# Designing a minibinder for a DUF4261 protein

The target is a DUF4261 domain-containing protein from Eubacteriales.

Target sequence: MKDIVTEIGFVIDWLSHPAELGCKPNKIQFTKRFTTEDGIECMIFKYKKNILSPWLLAISSDAGIFSEQQKYVQQTEVVDATKLIEFLKQYWINQANDKNDREERAKSAGTFVGFALLKEPLWDSTKFEKDYTTEWGENLIGNPEESVSAKVYSFPEFGEKTLLAISLVESPVTEDEIEYSAQSNYMWSEAAKVTKSHKAHLIISVLGADDAKVGARLYAKVITTICHDSNTLGLYHNQVVLQPSFIIDASKLMKKNMFPLLSLVWFALRRTEKGLSAYTVGLTALGKDEIEILDTNEAPSVLRDFLFNIVSYIVEEDVVLHAGETIGVDNKQRLKIDKSEGVNVKVESLKIVYV

Starting binder sequence: MKEFIEEIFSASDAKSLEKVLKRLEEAMKNFDSDDVDNGYPLAYFEFLKLIAKKLLEKMLGKPKKFRHGSDGSDDYDDDERARRRRRKR

Structure prediction before any mutation:
């Protein structure tokens, strides 16, 4: 139980020297104690920053102490204080949920897997190592744990458990899977035709990166180097078969110290009788939820560019979006965010309600 | 297509890159978006444009573009409001 005299003194002290206020207020007064309908005790305070300032509202309750730059109004002080209590309770709930969500995403982040579709069942790991070093200026460190079927490399600077594994499989990937994923590439009309003739594939895995962005850059460097080889017909990941030149071009951003988002996340488009949808494949490897924008009347390039810009914001600013929030360009656009079972992806996803 | 990507990454400053972007946008005007045969090349030009815009943002510095928050105006990326709270134990 909080002693009311001690609590009043504590709140006054906090208001007098809070880092966010930057100065000692001119006056602080306790006004009223009340109990909400659900039994929460609250103390109301008013304060002035200086002689000419209006009185401002502050509260202390079991949910915490909150100072808002809201004007103090005696006639509505209890209603106003109750709204601040509700806001503060919701704020702490959101902070707790954000921490839990971040911890869950960290468990799944940092693993990247892709398949290089090969014209011939040949892969020269010595050539790959040389080409990688030439392109990125970094040496690959062999790992003694490699098996007959996989060449393994260690990256102790990215984490003790960070590994790159590359395995040659001397058979094609399942035809139905490749055909569907190649037809999904709206930038490469010949994708299915070109990759239908592949005879083998590399399985490329980056595992155990402590930082998902570091693992992503490593993976992007590896697939880029592999895509330079004329034996590579396409790169299959994220439910799409990508042209080797697309991977190379998208990854050139890394040579400018920029994150190669377009080589790591597929921005898919799907038209149905309900409209045009855009969605992401590959954000979960970066520790983010997949995003869908469903059934719009928008033009394809406009919708894809909008989604790309949202994803750029999320990844570059390390943002976690939550259901019930809004997102938009500047203060005027506020699109609602929901979370629900994926429509175009096999997991729960964020839905941005596009109007 | 290869010429544009090389020009984009060879541009030494924002002004040069803006010129490349304008030429890219002019080239895109040769495609009717309703023509099915034009869909693939237009989508690839849009990809090149995205790359050019990201590089331009780096050259010019990144303006604040998106905001997110809880519903209502009070939780948007406005620092004045959110800093005046203290958790109780």
């Amino acid at each position: 139980m909080k002693d009311i005299v001690t609590e009043i003194g504590f709140v006054i002290d906090w208001l007098s020297h809070p880092a966010e206020l930057g100065c000692k207020p001119n006056k602080i007064q306790f006004t009223k104690r009340f109990t909400t309908e659900d039994g929460i005790e609250c103390m109301i305070f008013k304060y002035k920053k200086n002689i000419l300032s209006p009185w401002l509202l502050a509260i202390s309750s079991d949910a915490g102490i909150f100072s808002e730059q809201q004007k103090y109004v005696q006639q509505t002080e209890v209603v106003d204080a109750t709204k601040l209590i509700e806001f503060l309770k919701q704020y702490w709930i959101n902070q707790a949920n954000d921490k839990n969500d971040r911890e869950e995403r960290a468990k799944s982040a940092g693993t990247f897997v892709g398949f290089a579709l090969l014209k011939e069942p040949l892969w020269d790991s010595t050539k790959f190592e040389k080409d990688y070093t030439t392109e990125w200026g970094e040496n690959l460190i062999g790992n003694p744990e490699e098996s007959v079927s996989a060449k393994v490399y260690s990256f102790p600077e990215f984490g003790e458990k960070t590994l790159l594994a590359i395995s040659l499989v001397e058979s094609p990937v399942t035809e139905d899977e490749i055909e569907y994923s190649a037809q999904s590439n709206y930038m490469w009309s010949e994708a299915a035709k070109v990759t239908k003739s592949h005879k083998a594939h590399l399985i490329i895995s980056v595992l155990g990166a402590d930082d998902a962005k570091v693992g992503a850059r490593l993976y992007a460097k590896v697939i880029t180097t592999i895509c330079h080889d004329s034996n590579t017909l396409g790169l299959y990941h994220n439910q799409v078969v990508l042209q080797p030149s697309f991977i190379i071009d998208a990854s050139k951003l890394m040579k400018k110290n920029m994150f190669p988002l377009l080589s790591l996340v597929w921005f898919a488009l799907r038209r149905t009788e309900k409209g045009l949808s855009a969605y992401t494949v590959g954000l979960t490897a970066l520790g983010k939820d997949e995003i869908e924008i469903l059934d719009t009347n928008e033009a394809p390039s406009v919708l894809r560019d909008f989604l790309f810009n949202i994803v750029s914001y999320i990844v570059e600013e390390d943002v976690v979006l939550h259901a019930g929030e809004t997102i938009g360009v500047d203060n005027k656009q506020r699109l609602k965010i929901d979370k629900s079972e994926g429509v175009n992806v096999k997991v729960e996803s964020l839905k941005i309600v596009y109007v | 297509m290869k010429e544009f990507i090389e020009e984009i990454f060879s541009a030494s400053d924002a002004k040069s890159l803006e010129k490349v972007l304008k030429r890219l946008e002019e080239a895109m005007k040769n495609f009717d978006s309703d023509d099915v045969d034009n869909g693939y090349p237009l989508a690839y030009f849009e990809f090149l444009k995205l790359i050019a815009k990201k590089l331009l943002e780096k050259m010019l510095g990144k303006p604040k573009k998106f905001r997110h928050g809880s519903d209502g105006s009070d939780d948007y990326d406005d620092d004045e409001r959110a800093r005046r709270r203290r958790r109780k134990r």

Every structure here is computed, and every effect on binding is estimated from those models rather than measured.

## The binder's helices and flanking contacts

What does Ile5Asn/Glu46Asp do to the starting binder?

Prediction: The mutant is less likely to bind, so the starting design remains the incumbent, the best so far. In the first helix, Ile5 rests against target Asp249, whereas asparagine hydrogen bonds to target Asp249 and Lys252. In the third helix, the shorter Asp46 only grazes target Ser301, and binder Phe9 also loses target Lys256. The new hydrogen bonds may not repay the lost packing.

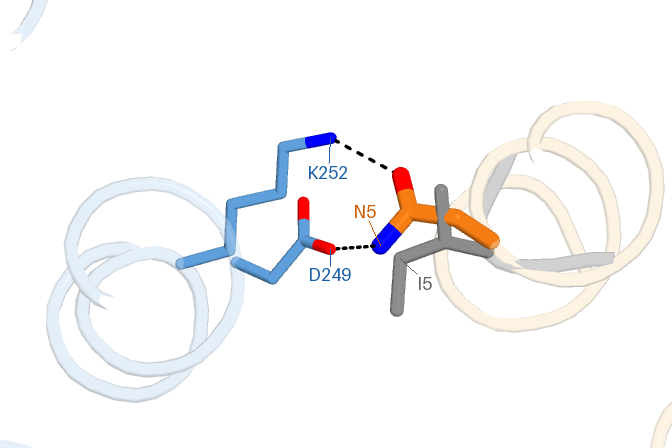
Ile5Asn beside target Asp249 and Lys252, with the old binder overlaid on the new pose, the old side chain gray, the new one orange and target residues blue. Here and below, any dashes link polar atoms that lie close in one sampled model; a bond that most other predictions lack is treated as absent in the text.

How does the binder fare with Leu50Val/Arg81Asn?

Prediction: The pair is expected to impair binding. Valine still meets target Asp305 and Phe308 from the third helix, but Asn81, in the binder's tail, gives up a salt bridge to target Glu68. The pose shifts, and binder Lys54 and Arg85 lose packing. Valine's shorter reach and lower helix propensity could matter, as could the missing charge.

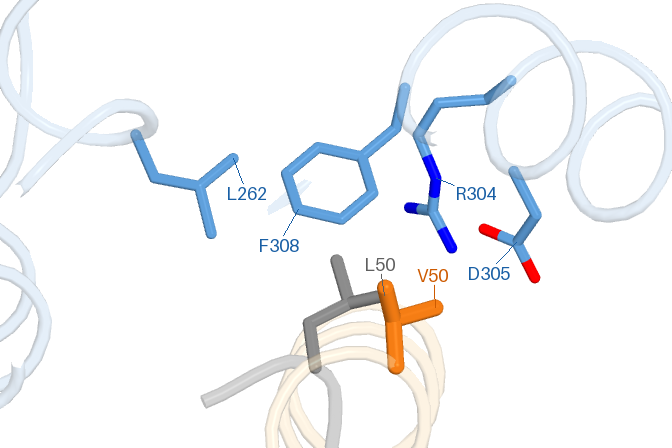
Leu50Val among target Leu262, Arg304, Asp305 and Phe308.

What follows from Tyr40Ile/His68Asn?

Prediction: By the model, binding becomes less likely. The binder's loop residue Tyr40 lies across target Tyr186, Met187, Trp188 and Ser189, while isoleucine finds no lasting contact. On the binder's strand, Asn68 keeps the hydrogen bond to target Tyr313 and adds one to Glu325, but covers less nonpolar surface than histidine. Losing either ring could be responsible.

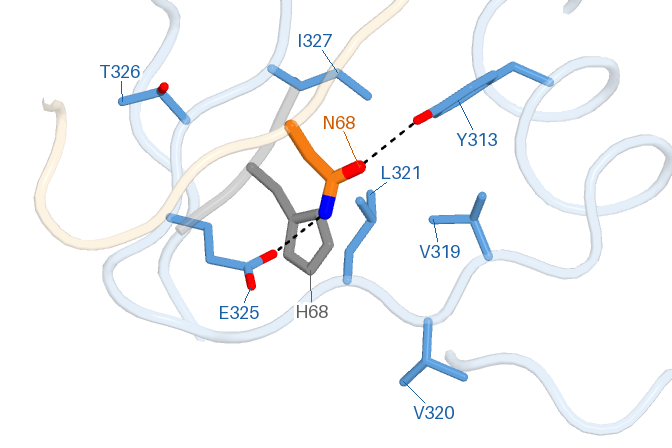
His68Asn with target Tyr313, Leu321, Glu325 and Ile327.

Does Ala43Gly/Lys58Gln change the outlook?

Prediction: These substitutions, both in the third helix, impair modelled binding. Ala43 nestles against target Tyr186 and Met187, and glycine trades that for a backbone hydrogen bond to target Arg304. Gln58 stays on target Met258 and adds a hydrogen bond to the backbone of Lys256. The missing methyl group and glycine's tendency to loosen helices are plausible costs.

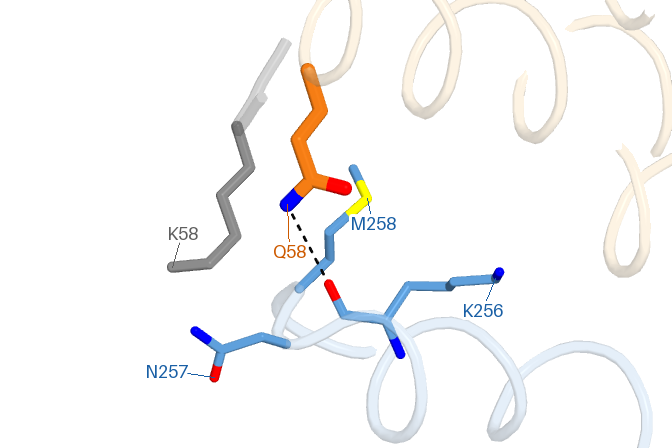
Lys58Gln next to target Lys256, Asn257 and Met258.

And if the binder carries Lys58Trp/Arg84Thr?

Prediction: The model makes this mutant less likely to bind. Tryptophan keeps the contact with target Met258, but nearby binder Leu55 loses target Lys256. In the tail, Thr84 only brushes target Glu20, where arginine packs. Both mutants that replace Lys58 fall behind, hinting that lysine suits this spot, although neither changes it alone.

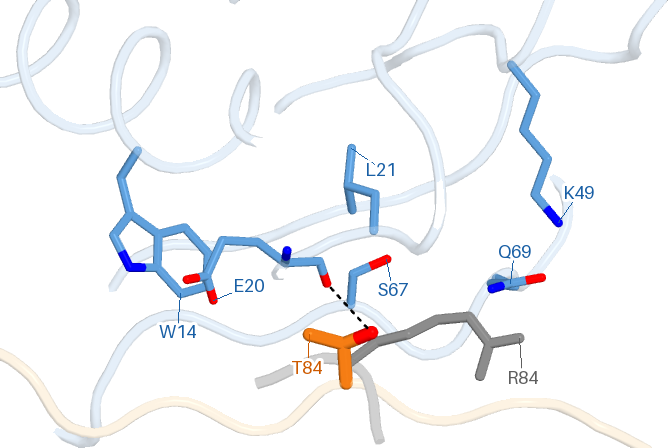
Arg84Thr near target Trp14, Glu20 and Leu21.

Where does Glu46Asp/Arg83Phe leave the design?

Prediction: Computed binding is about the same, and the starting design stays the incumbent. The pose shifts, Asp46 again makes only glancing contact with target Ser301 and Arg304, and Phe83 finds no steady partner in place of arginine's faint touch on target Glu20. Since Glu46Asp is tolerated here, Ile5Asn becomes the likelier cause of the first mutant's decline.

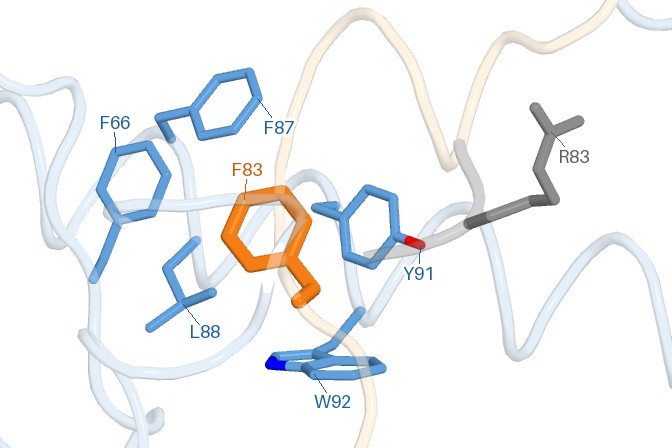
Arg83Phe with target Phe66, Phe87, Tyr91 and Trp92, the old binder overlaid on the new pose.

## The binder's strand and surrounding loops

What is the effect of His68Leu/Arg81Asp?

Prediction: The likelihood of binding hardly moves in the model. Leucine touches target Leu321 and Ile327 but cannot make histidine's hydrogen bond to Tyr313, and binder Asp81 forfeits the salt bridge to target Glu68. In the shifted pose, binder Val36 and Phe47 gain nonpolar contacts that may offset losses in the tail. The salt bridge thus looks dispensable, which casts suspicion on the earlier Leu50Val.

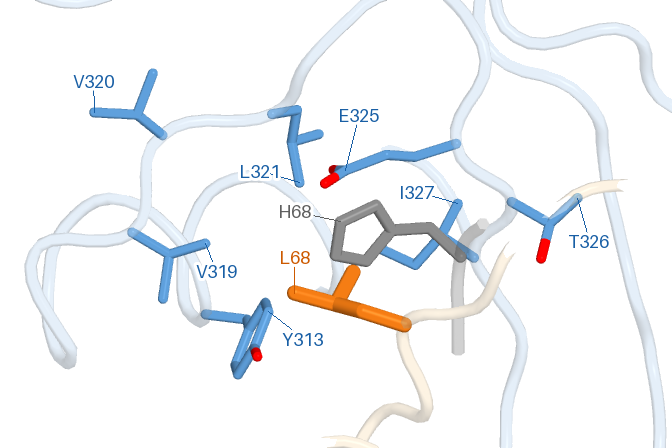
His68Leu among target Tyr313, Val319, Leu321 and Ile327.

How does Tyr40Leu/Ser70Asp compare with the incumbent?

Prediction: It is expected to impair binding. Leu40 merely skims target Tyr186, leaving most of tyrosine's patch behind. Just past the strand, Asp70 replaces a lightly engaged serine and brings a negative charge close to target Glu325. Repulsion may contribute, and neither aliphatic replacement for Tyr40 reproduces the ring's broad contact.

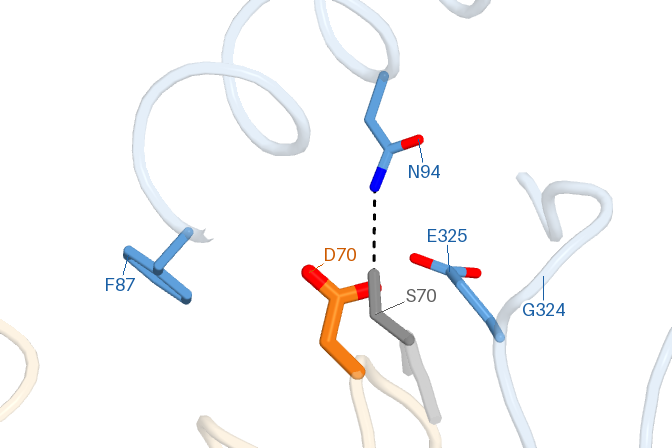
Ser70Asp with target Phe87, Asn94, Gly324 and Glu325.

What happens with His68Trp/Tyr76Ile?

Prediction: This mutant is about as likely to bind as the incumbent, by the model. As the pose shifts, Trp68 leaves histidine's site beside target Tyr313 for Asp330 and Asn331. In the binder's tail, Ile76 loses tyrosine's contacts with target Thr326 and Arg334. Gains may balance losses, and this further tolerated change to His68 points toward Tyr40Ile as the liability in Tyr40Ile/His68Asn.

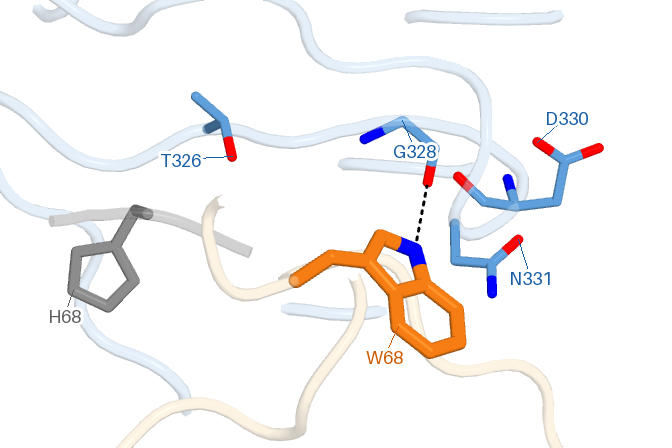
His68Trp by target Thr326, Gly328, Asp330 and Asn331, the old binder overlaid on the new pose.

## Polar positions along the binder's third helix

Does Gly39Tyr/Glu46Asn make a difference?

Prediction: Modelled binding is essentially unchanged. Despite its size, Tyr39 in the loop before the helix only grazes target Tyr186, as glycine does. Binder Asn46 sits against target Ser301 like the glutamate it replaces, suggesting that a negative charge is optional there.

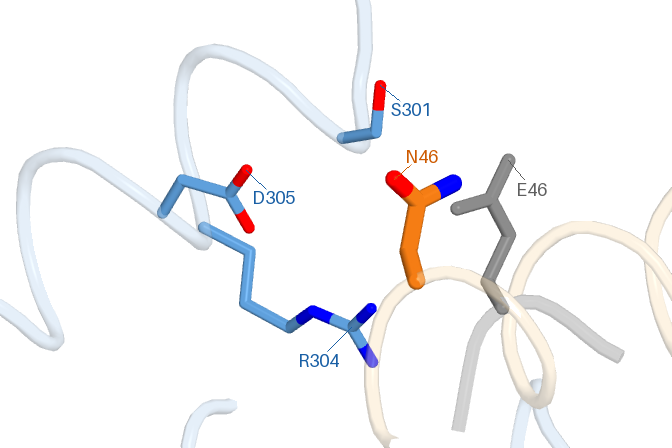
Glu46Asn beside target Ser301, Arg304 and Asp305.

What about Glu46Arg/Lys54Asn?

Prediction: Expected binding holds level, so the starting design is still the incumbent. Arg46 keeps target Ser301 and adds a salt bridge to Asp305. Binder Asn54 hydrogen bonds to target Ser312 but surrenders lysine's packing on Phe308 and salt bridge to Glu316. The two changes may cancel, or both may matter little.

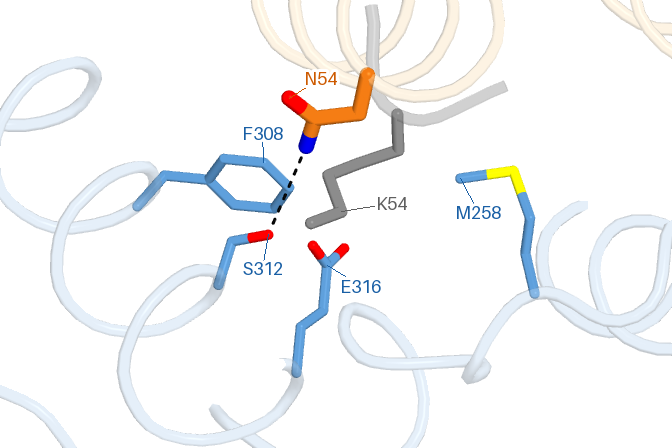
Lys54Asn with target Met258, Phe308, Ser312 and Glu316.

## Packing around the strand, helix and tail

How does the design respond to Phe66Met/Ala82Gly?

Prediction: The pair improves computed binding, and this mutant becomes the incumbent. Just before the strand, Met66 retains phenylalanine's contacts with target Asn309, Ile310, Tyr313, Ile327 and Val329, while releasing Phe306 and Gly328. In the tail, Gly82 lightly touches target Gln69, where alanine has no steady partner. Binder Phe47 also exchanges target Phe246 for Phe267, and binder His68 gains a hydrogen bond to target Glu325. A flexible methionine may settle more easily into this largely nonpolar site, or glycine may free the tail; their shares cannot be separated.

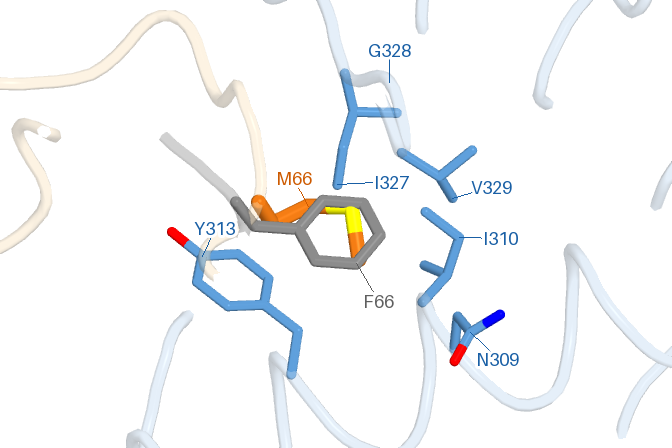
Phe66Met among target Ile310, Tyr313, Ile327 and Val329, the old binder overlaid on the new pose.

What does adding Ile51Gly/Arg67Tyr to this incumbent do?

Prediction: The mutant is more likely to bind, by the model, and takes over as incumbent with all four substitutions. Tyr67 preserves the strand's backbone hydrogen bond to target Gly328 and extends arginine's packing on Asn331 to Val329 and Asp330. Binder Gly51 largely gives up isoleucine's contact with target Leu253 and Leu262, yet binder Lys2 gains a salt bridge to target Asp249, and binder Tyr44 a hydrogen bond to the backbone of target Ser245. The new ring may outweigh a cost from glycine, or removing bulk may let the helix seat differently.

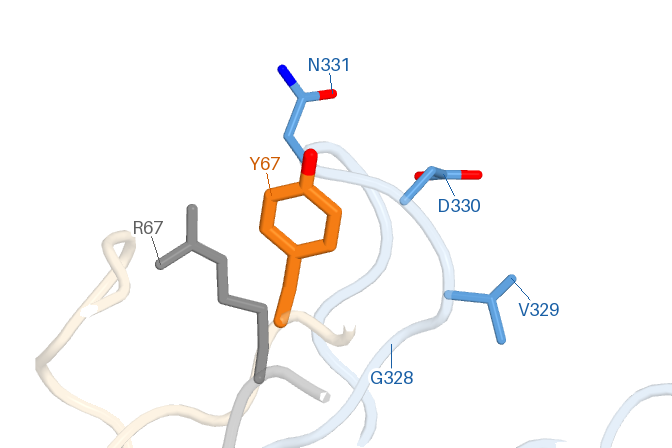
Arg67Tyr along target Gly328, Val329, Asp330 and Asn331, the old binder overlaid on the new pose.

What comes of Glu57Arg/Arg86Phe?

Prediction: The model sees little change in binding, and neither substitution is kept. On the third helix, Arg57 scarcely reaches target Asn309, while glutamate has no steady partner. In the tail, Phe86 replaces arginine's faint contacts with packing on target Leu88, Tyr91 and Trp92, but binder Arg87 loses its hold on that tryptophan. The tail may simply be trading one contact for another.

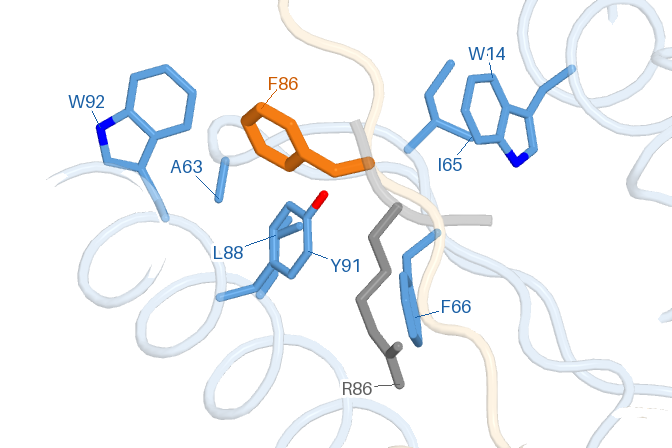
Arg86Phe near target Ile65, Leu88, Tyr91 and Trp92.

How does Tyr44Gln/Tyr67Thr affect the binder?

Prediction: It is expected to impair binding severely, and the incumbent stands. From the third helix, Tyr44 hydrogen bonds to target Ser245, Asp249 and the backbone of Phe246. Glutamine touches target Met187 and Phe246 but makes none of those bonds. Binder Thr67 keeps the backbone link to target Gly328 while losing the ring's packing, and binder His68 lets go of target Glu325. Either tyrosine, or both, could account for the large drop.

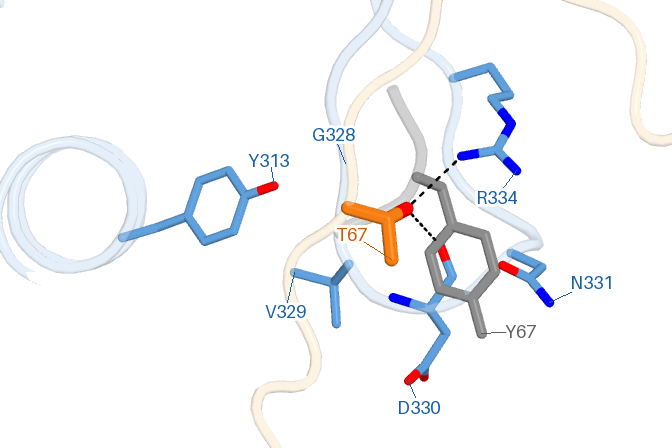
Tyr67Thr beside target Gly328, Val329, Asp330 and Asn331.

## The whole interface

The best design overall carries Ile51Gly/Phe66Met/Arg67Tyr/Ala82Gly. By the model it is far more likely to bind than the starting design, and its interface is predicted with confidence.

Final binder sequence: MKEFIEEIFSASDAKSLEKVLKRLEEAMKNFDSDDVDNGYPLAYFEFLKLGAKKLLEKMLGKPKKMYHGSDGSDDYDDDERGRRRRRKR

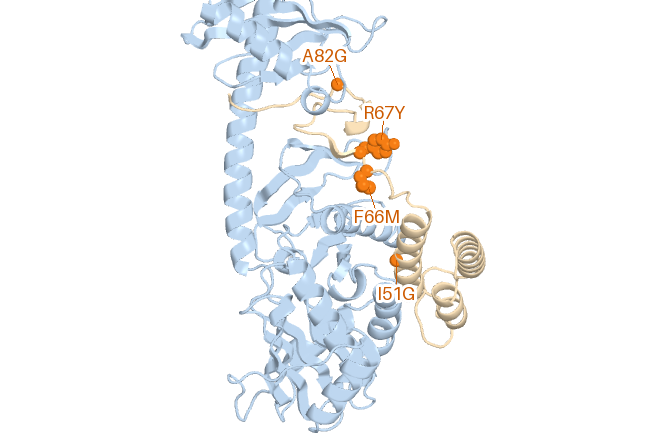
The final complex, with the target pale blue, the binder pale orange and side chains that differ from the start as orange spheres.

What does this target want from a binder?

The predictions favor nonpolar helical faces against target Phe246, Leu253, Leu262 and Phe308, supplied by binder Phe9, Phe47, Leu48, Leu50 and Leu55. Alongside them, they favor a tyrosine at binder position 44 that both packs and hydrogen bonds, with Ile5, Ala43 and Lys58 left in place.

At the strand, the models favor backbone pairing with target Thr326 and Gly328, supported by a flexible nonpolar side chain at binder position 66 and an aromatic ring at 67. Binder positions 46 and 68 accept varied side chains, and added aromatics in the tail bring no evident gain. Glycines at 51 and 82 belong to the favored design, though their own contributions are unknown.

The predictions argue most strongly against replacing binder Tyr44 and Tyr67 together with smaller polar residues. They also discourage shortening binder Leu50, placing an acid beside target Glu325, and making binder Tyr40 aliphatic, although that ring is no longer a main contact in the final model. Because substitutions come in pairs throughout, each preference at a single position remains an inference.